The target is a bacterial CobQ/CobB/MinD/ParA nucleotide binding domain-containing protein.

Target sequence: MKTIVIASQKGGAGKTTLAAHLAVTAEQEGAGPAVLIDTDPQGSLSAWWNSREADTPALASASLAELATKLEGLAAAGFKLAVIDTPPAITAAIRDVVKLADLVLIPTRPSPHDLRAVGSTVDIAQEAGRPFAFAVTQAKPTARLTVQAVAALSAHGAVAPAIVHDRVDYAASMVDGRTVSETDAKSRSAEEMRQLLSFVLERLHVKTKTKKKETV

Starting minibinder: MTPREKLEFLKRLFELSGPDDPNMRLYIARQLRRLYREARGDPEIRAEVLEYAKEFGLDYEVKFLQ

Folding the sequences together gives this model.
Amino acid sequence: MKTIVIASQKGGAGKTTLAAHLAVTAEQEGAGPAVLIDTDPQGSLSAWWNSREADTPALASASLAELATKLEGLAAAGFKLAVIDTPPAITAAIRDVVKLADLVLIPTRPSPHDLRAVGSTVDIAQEAGRPFAFAVTQAKPTARLTVQAVAALSAHGAVAPAIVHDRVDYAASMVDGRTVSETDAKSRSAEEMRQLLSFVLERLHVKTKTKKKETV
Amino acid sequence: MTPREKLEFLKRLFELSGPDDPNMRLYIARQLRRLYREARGDPEIRAEVLEYAKEFGLDYEVKFLQ
Repeated sequence: MKTIVIASQKGGAGKTTLAAHLAVTAEQEGAGPAVLIDTDPQGSLSAWWNSREADTPALASASLAELATKLEGLAAAGFKLAVIDTPPAITAAIRDVVKLADLVLIPTRPSPHDLRAVGSTVDIAQEAGRPFAFAVTQAKPTARLTVQAVAALSAHGAVAPAIVHDRVDYAASMVDGRTVSETDAKSRSAEEMRQLLSFVLERLHVKTKTKKKETV
Repeated sequence: MTPREKLEFLKRLFELSGPDDPNMRLYIARQLRRLYREARGDPEIRAEVLEYAKEFGLDYEVKFLQ
């Protein structure tokens, strides 16, 4: 089983939205069985999942202290991918969560304030010896701040080439327990999630059913 | 997965993930209900799904999830 930890220093960077969308897209692309892990028992991820009619991905509950044992049980049961949505606040316990990651995915808004705050999350991933990558989230269509954000983030580590734009359909799709790839699989938002997932799965060395044939 | 393989996966998942995880219980119940619907031509699998739902205390969750 491969484990993605979604972590950031700032609330509102879209961790819950990203976790839900990546796990649903992973099931659609044949990288499942996938499990979402909500580390906040009253968190937004559980509320979204409980409004959901579709049967996949799975949802598990775990405290930060229980995560390692829960992941062992889920792997033994046959899950291929775990996506962990971390609490919005950085605590001492987050270091232990990051140690469990095969990849730390760091959603970052292209604002100067958010860009100045990434250093502590990067330090935690580096101290744990864990691979990490950035996902630019809530990007406006005009590219100047996005280009500057990619340049700034690239000084720290890999940046996903797929940019997650600021679109109302991300939030709108989640009102009834769905994602953008379920409301409109042909939307630009759905394509962004597939591209982001493709980048993440390549970093994890995970195969998909729909992966196009390489000519090399 | 075959219906048999899915049933064994859900049984193993319940045992390994702990019966006290309310989100995992709901997931397993939803998957058992789907498996029951899909196994119309297999009365043995349908009987086992109902047996496991009852044994694990999931019969209400399976019923209410439709």

Every structure and effect described here is a prediction, and none rests on a measurement.

Problem: The binder's R30, in helix 2, lies against target W49 and hydrogen-bonds to the backbone of target R52. What does R30->K do?

Solution: Computed binding goes up, and the variant becomes the reference, the design on which further mutations are made and judged. Lysine leaves W49 but keeps the R52 bond, adds one to the target's A54 backbone and touches D55. Its compact charged tip may suit this loop's carbonyls.

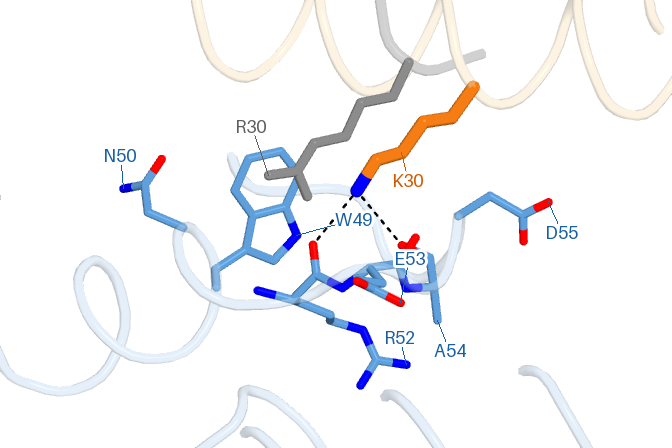
R30->K beside target W49, R52, A54 and D55, with the old side chain gray, the new one orange and target residues blue. Each close-up shows one of several predicted models, with close polar atoms joined by dashes; the text goes by what most predictions agree on, which may be fewer bonds.

Problem: In binder helix 2, N23 rests on target W49 and L59. How does N23->G fare?

Solution: It underperforms badly in silico and is dropped. Glycine hardly reaches either residue, so this reference probably depends on packing that needs a side chain here.

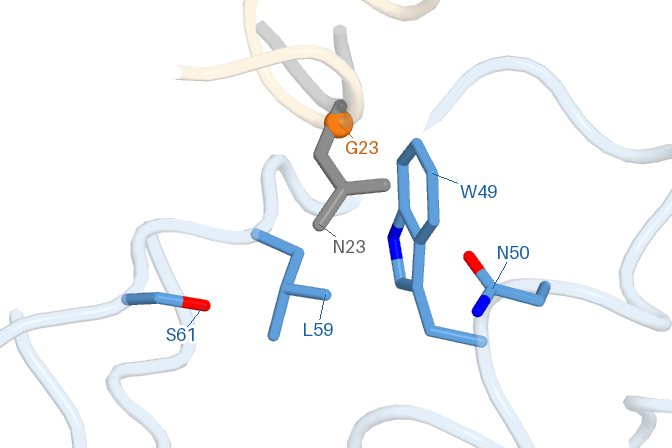
N23->G with target W49, N50, L59 and S61.

Problem: The binder's loop residue S17 has no lasting target contact. What follows from S17->A?

Solution: Computed binding is about level, and the reference stays. Alanine touches target L74 and its backbone hydrogen-bonds to K70, but these contacts bring no evident benefit.

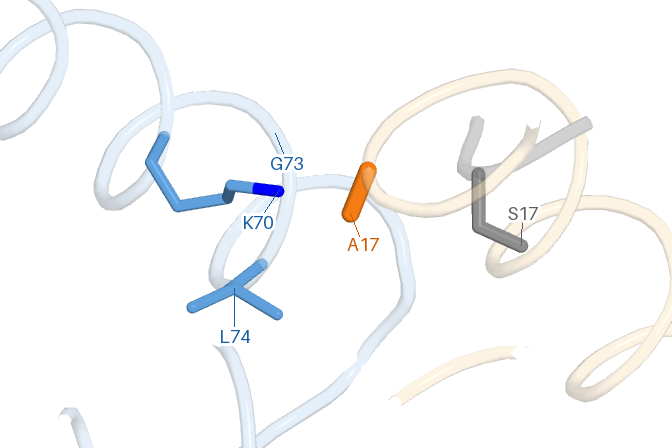
S17->A near target K70, G73 and L74.

Problem: R34, in binder helix 2, forms a salt bridge with target D55. What is the effect of R34->K?

Solution: The predicted effect is negative, so arginine stays. Lysine still touches D55 but loses the salt bridge, suggesting that arginine's reach and forked tip matter beyond its charge.

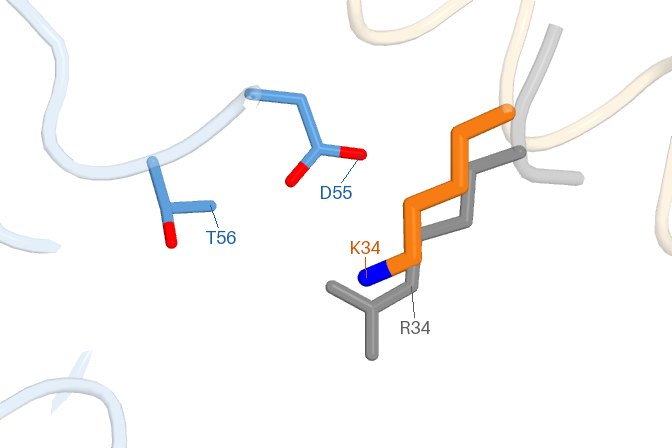
R34->K beside target D55 and T56.

Problem: On the same binder helix, Q31 hydrogen-bonds to the backbone of target D55. What happens with Q31->H?

Solution: Computed binding goes down sharply, and the mutation is discarded. The binder cannot be placed reliably, so contacts offer no explanation. A rigid ring may fit poorly against this loop.

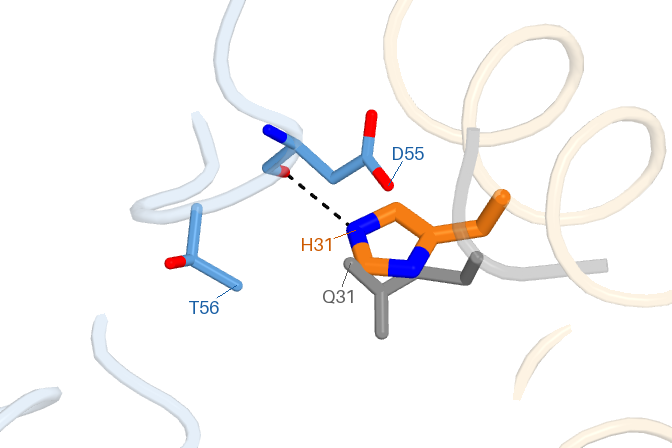
Q31->H with target D55 and T56.

Problem: The binder's M24, also in helix 2, sits against A58 in a target strand. How does M24->T compare?

Solution: It underperforms the reference by a wide margin in silico and is set aside. No dependable bound arrangement emerges. Threonine, short, polar and branched near the backbone, is plausibly a poor match for this nonpolar patch.

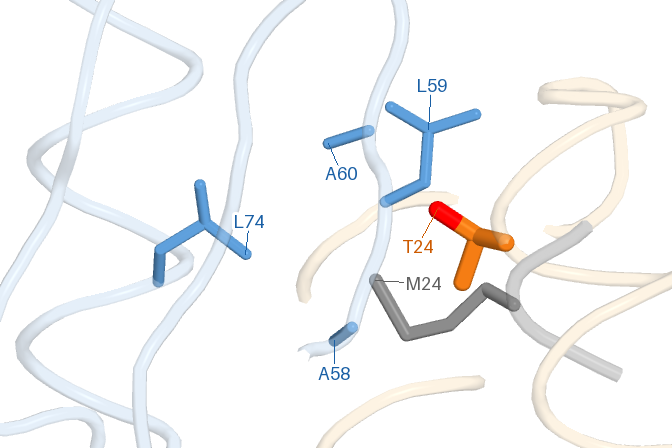
M24->T near target A58, L59, A60 and L74.

Problem: Y27 in binder helix 2 spreads across target W49, D55, T56, P57, A58 and F79. What does Y27->V change?

Solution: The predicted effect is strongly negative, and tyrosine is retained. Valine meets target W49, A58 and L59 but misses the loop and F79, while binder N23 loses W49. A small side chain apparently cannot cover the same surface as the ring.

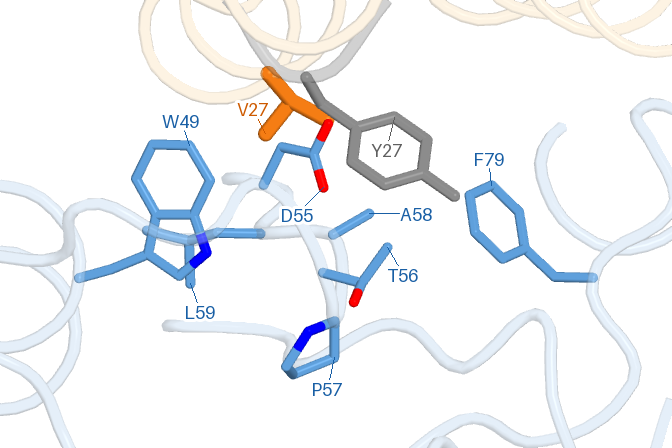
Y27->V among target W49, D55, A58, L59 and F79.

Problem: This step combines L13->V, N23->F and K30->D. On the target, L13 from binder helix 1 touches F79, N23 touches W49 and L59, and K30 engages R52, A54 and D55. What results?

Solution: Computed binding falls steeply, leaving the reference unchanged. There is no trustworthy model of the complex, and no single mutation can be blamed. One possibility is that aspartate is repelled by the target's D55 and loop carbonyls.

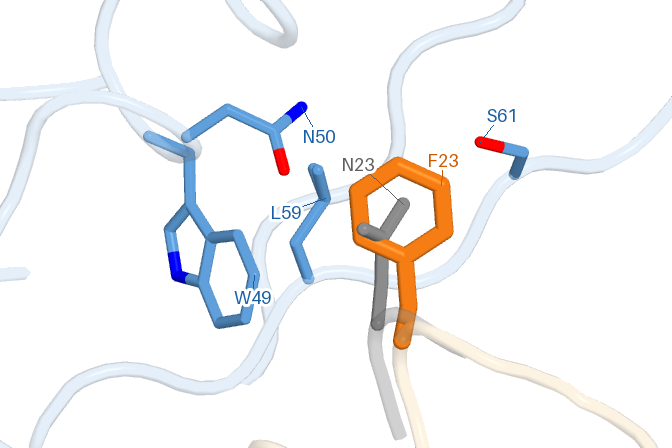
N23->F, overlaid on the earlier design's pose, with target W49, N50, L59 and S61.

Problem: F9 in binder helix 1 nestles against target P33, A77, G78 and F79, while binder Y27 covers the W49 region and K30 holds the D55 loop. What do F9->D, Y27->D and K30->T do together?

Solution: The variant greatly underperforms in silico and is rejected. Its position on the target is uncertain. Trading two aromatic rings for charges probably costs packing, though the three effects cannot be separated.

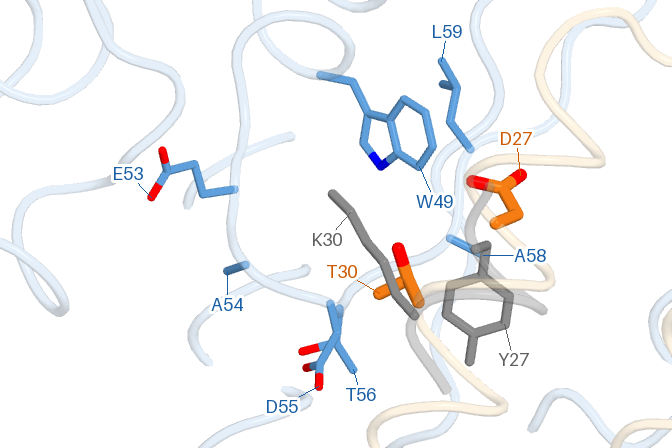
Y27->D and K30->T, overlaid on the earlier design's pose, near target W49, A54, D55 and A58.

Problem: Binder N23 and Y27 share target W49, with N23 also on L59 and Y27 extending to the D55 loop and F79. How do N23->F and Y27->W fare?

Solution: Their predicted effect is heavily negative, and neither is kept. F23 touches target S46, W49, L59 and S61, while W27 retains much of tyrosine's packing and bonds to the D55 backbone. Binder K30, however, loses target A54 and D55, so the larger rings may shift the helix.

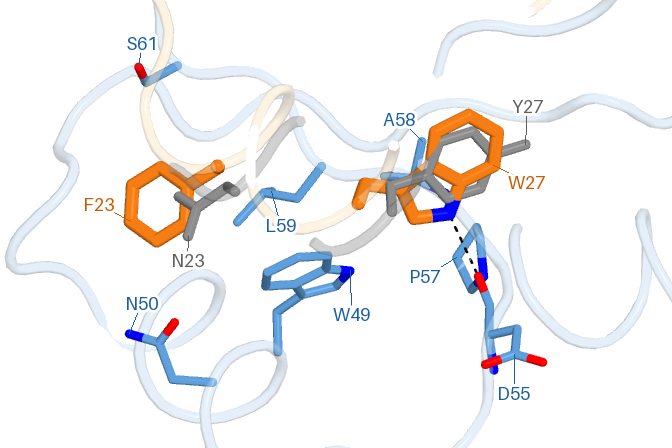
N23->F and Y27->W with target W49, D55, A58, L59 and S61.

Problem: L16 in binder helix 1 leans on target G73 and L74, and binder Q31 bonds to the target's D55 backbone. What comes of L16->N with Q31->S?

Solution: The pair outperforms in silico and gives the new reference. N16 stays on G73, and S31 hydrogen-bonds to D55. Binder K6 gains a salt bridge to D55, and binder D21 gains hydrogen bonds to target S61. These polar links may outweigh some lost packing, but neither mutation can be credited alone.

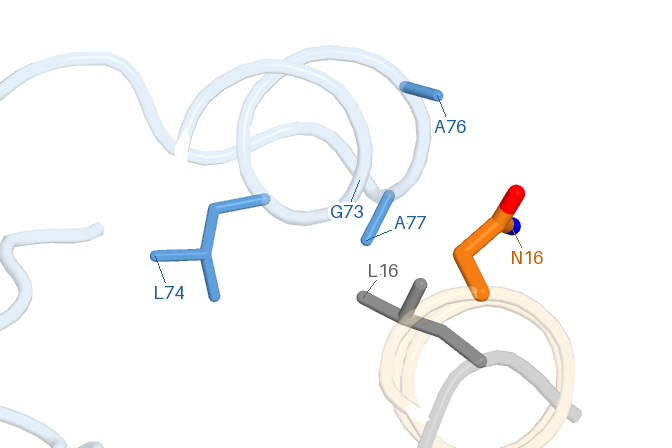
L16->N beside target G73, L74, A76 and A77.

Problem: The binder's D59, in helix 4, makes no stable contact with the target. What does D59->E do?

Solution: The predicted effect is roughly neutral, and aspartate stays. Glutamate has no stable partner either, as might be expected for a like-charged swap away from the interface.

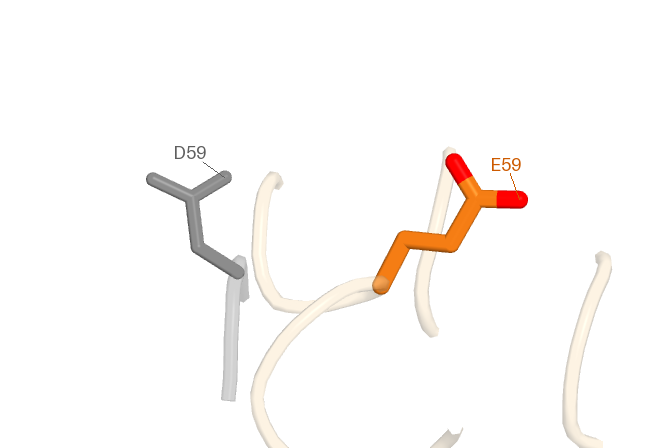
D59->E, with the old binder overlaid on the new pose and no target residue near enough to draw.

Problem: Binder M24 now rests on target A60. What happens with M24->L?

Solution: Computed binding goes up, and leucine joins the reference. It keeps A60, reaches target L74 and forms a backbone-to-backbone hydrogen bond with target L59. Longer and more hydrophobic than threonine, it seems to fill the space between strand and helix better than methionine does.

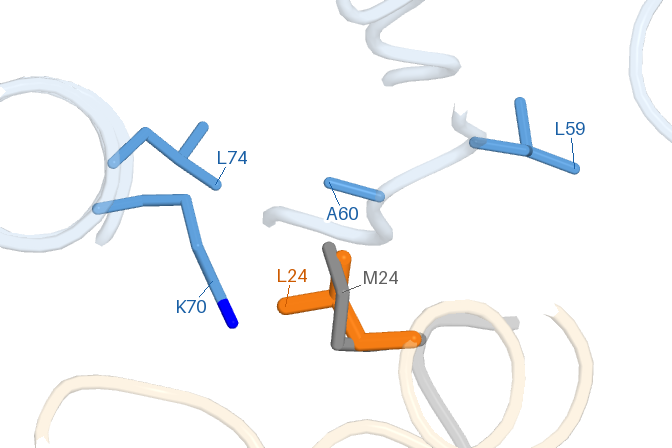
M24->L among target L59, A60, K70 and L74.

Problem: Binder L13 touches target A77 and F79, binder F14 has no regular target partner, and L26 in binder helix 2 touches target W49. How does a step with L13->V, F14->Y and L26->A compare?

Solution: The predicted effect is positive, and all three are carried forward. V13 keeps only F79, Y14 remains unengaged, and A26 merely grazes target W49 and N50. Elsewhere, binder R12 and N16 settle onto target A77 and A76, respectively, and binder R37 forms a salt bridge with target E53. Smaller side chains may let the helices seat differently, though individual contributions are unknown.

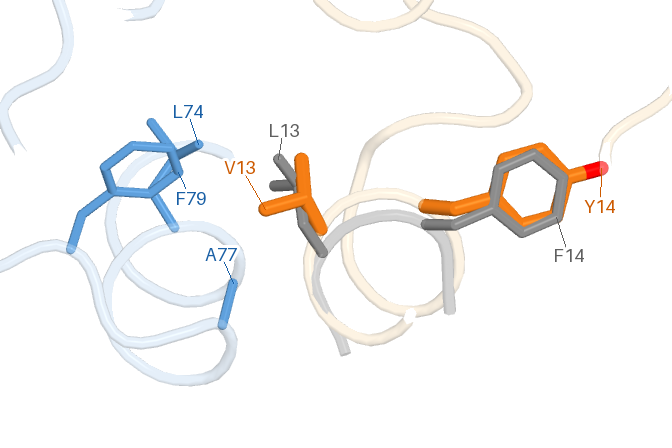
L13->V and F14->Y near target L74, A77 and F79.

Problem: Binder N23 now hydrogen-bonds to target S46 and S61 and lies on L59 and A60. What does N23->G do in this setting?

Solution: Computed binding hardly moves, and the reference keeps asparagine. Glycine bonds to S61 through its backbone, while binder D21 loses a bond there. The same mutation was very costly earlier, so contacts acquired since may make this side chain dispensable.

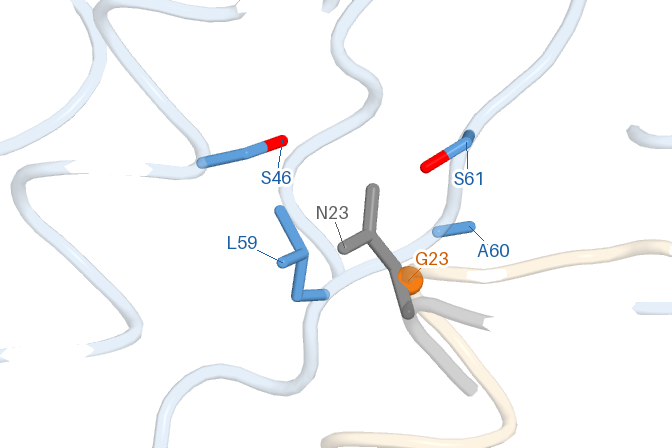
N23->G with target S46, L59, A60 and S61.

Problem: Binder S17 now only brushes target K70, G73 and L74. How does S17->A fare here?

Solution: It performs about like the reference in silico and is not adopted. Alanine sits against G73 and L74 with a backbone hydrogen bond to K70. The added contacts again do not explain the result.

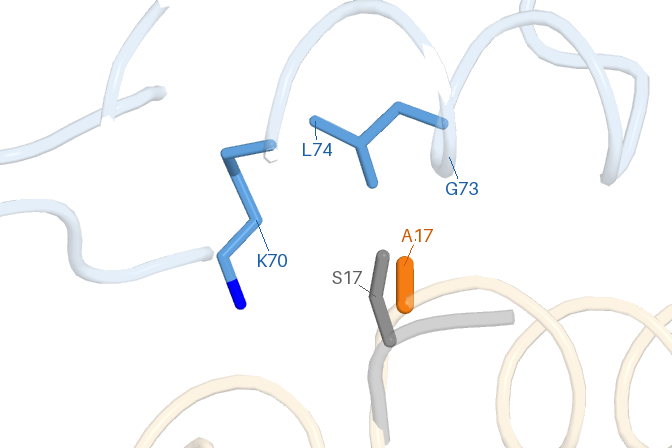
S17->A beside target K70, G73 and L74.

The best design carries L13->V, F14->Y, L16->N, M24->L, L26->A, R30->K and Q31->S. It far outperforms the start in silico, and its interface is predicted with confidence.

Final sequence: MTPREKLEFLKRVYENSGPDDPNLRAYIAKSLRRLYREARGDPEIRAEVLEYAKEFGLDYEVKFLQ

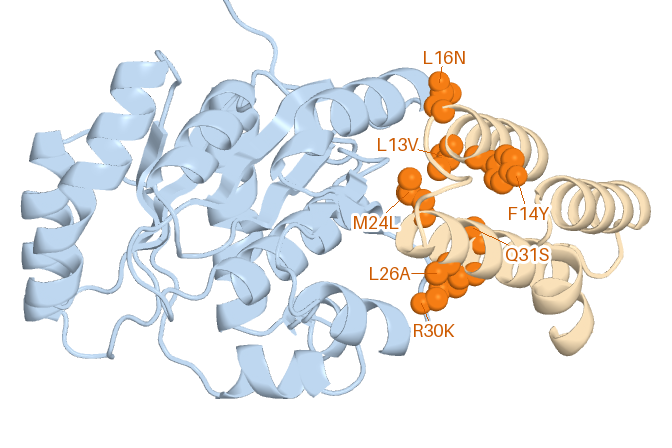
The final complex, with the target pale blue, the binder pale orange and side chains that differ from the start as orange spheres.

The predictions favor a binder with well-fitted hydrophobic contacts: an aromatic F9 on target P33 and A77 through F79, a nonpolar residue at 13 on target F79, leucine at 24 between target A60 and L74, and tyrosine at 27 across target W49 and A58. Around these they favor polar partners. Binder K6, S31 and R34 engage target D55, binder K30 bonds to the nearby target backbone, binder R37 pairs with target E53, and binder D21 links target S61 and K70.

They disfavor threonine at binder position 24, valine at 27, histidine at 31 and lysine at 34. Combinations that put acids at 9 and 27 or at 30, or larger rings at both 23 and 27, also do poorly. Asparagine is the safer choice at 23, where the predicted cost of glycine depends on the rest of the interface.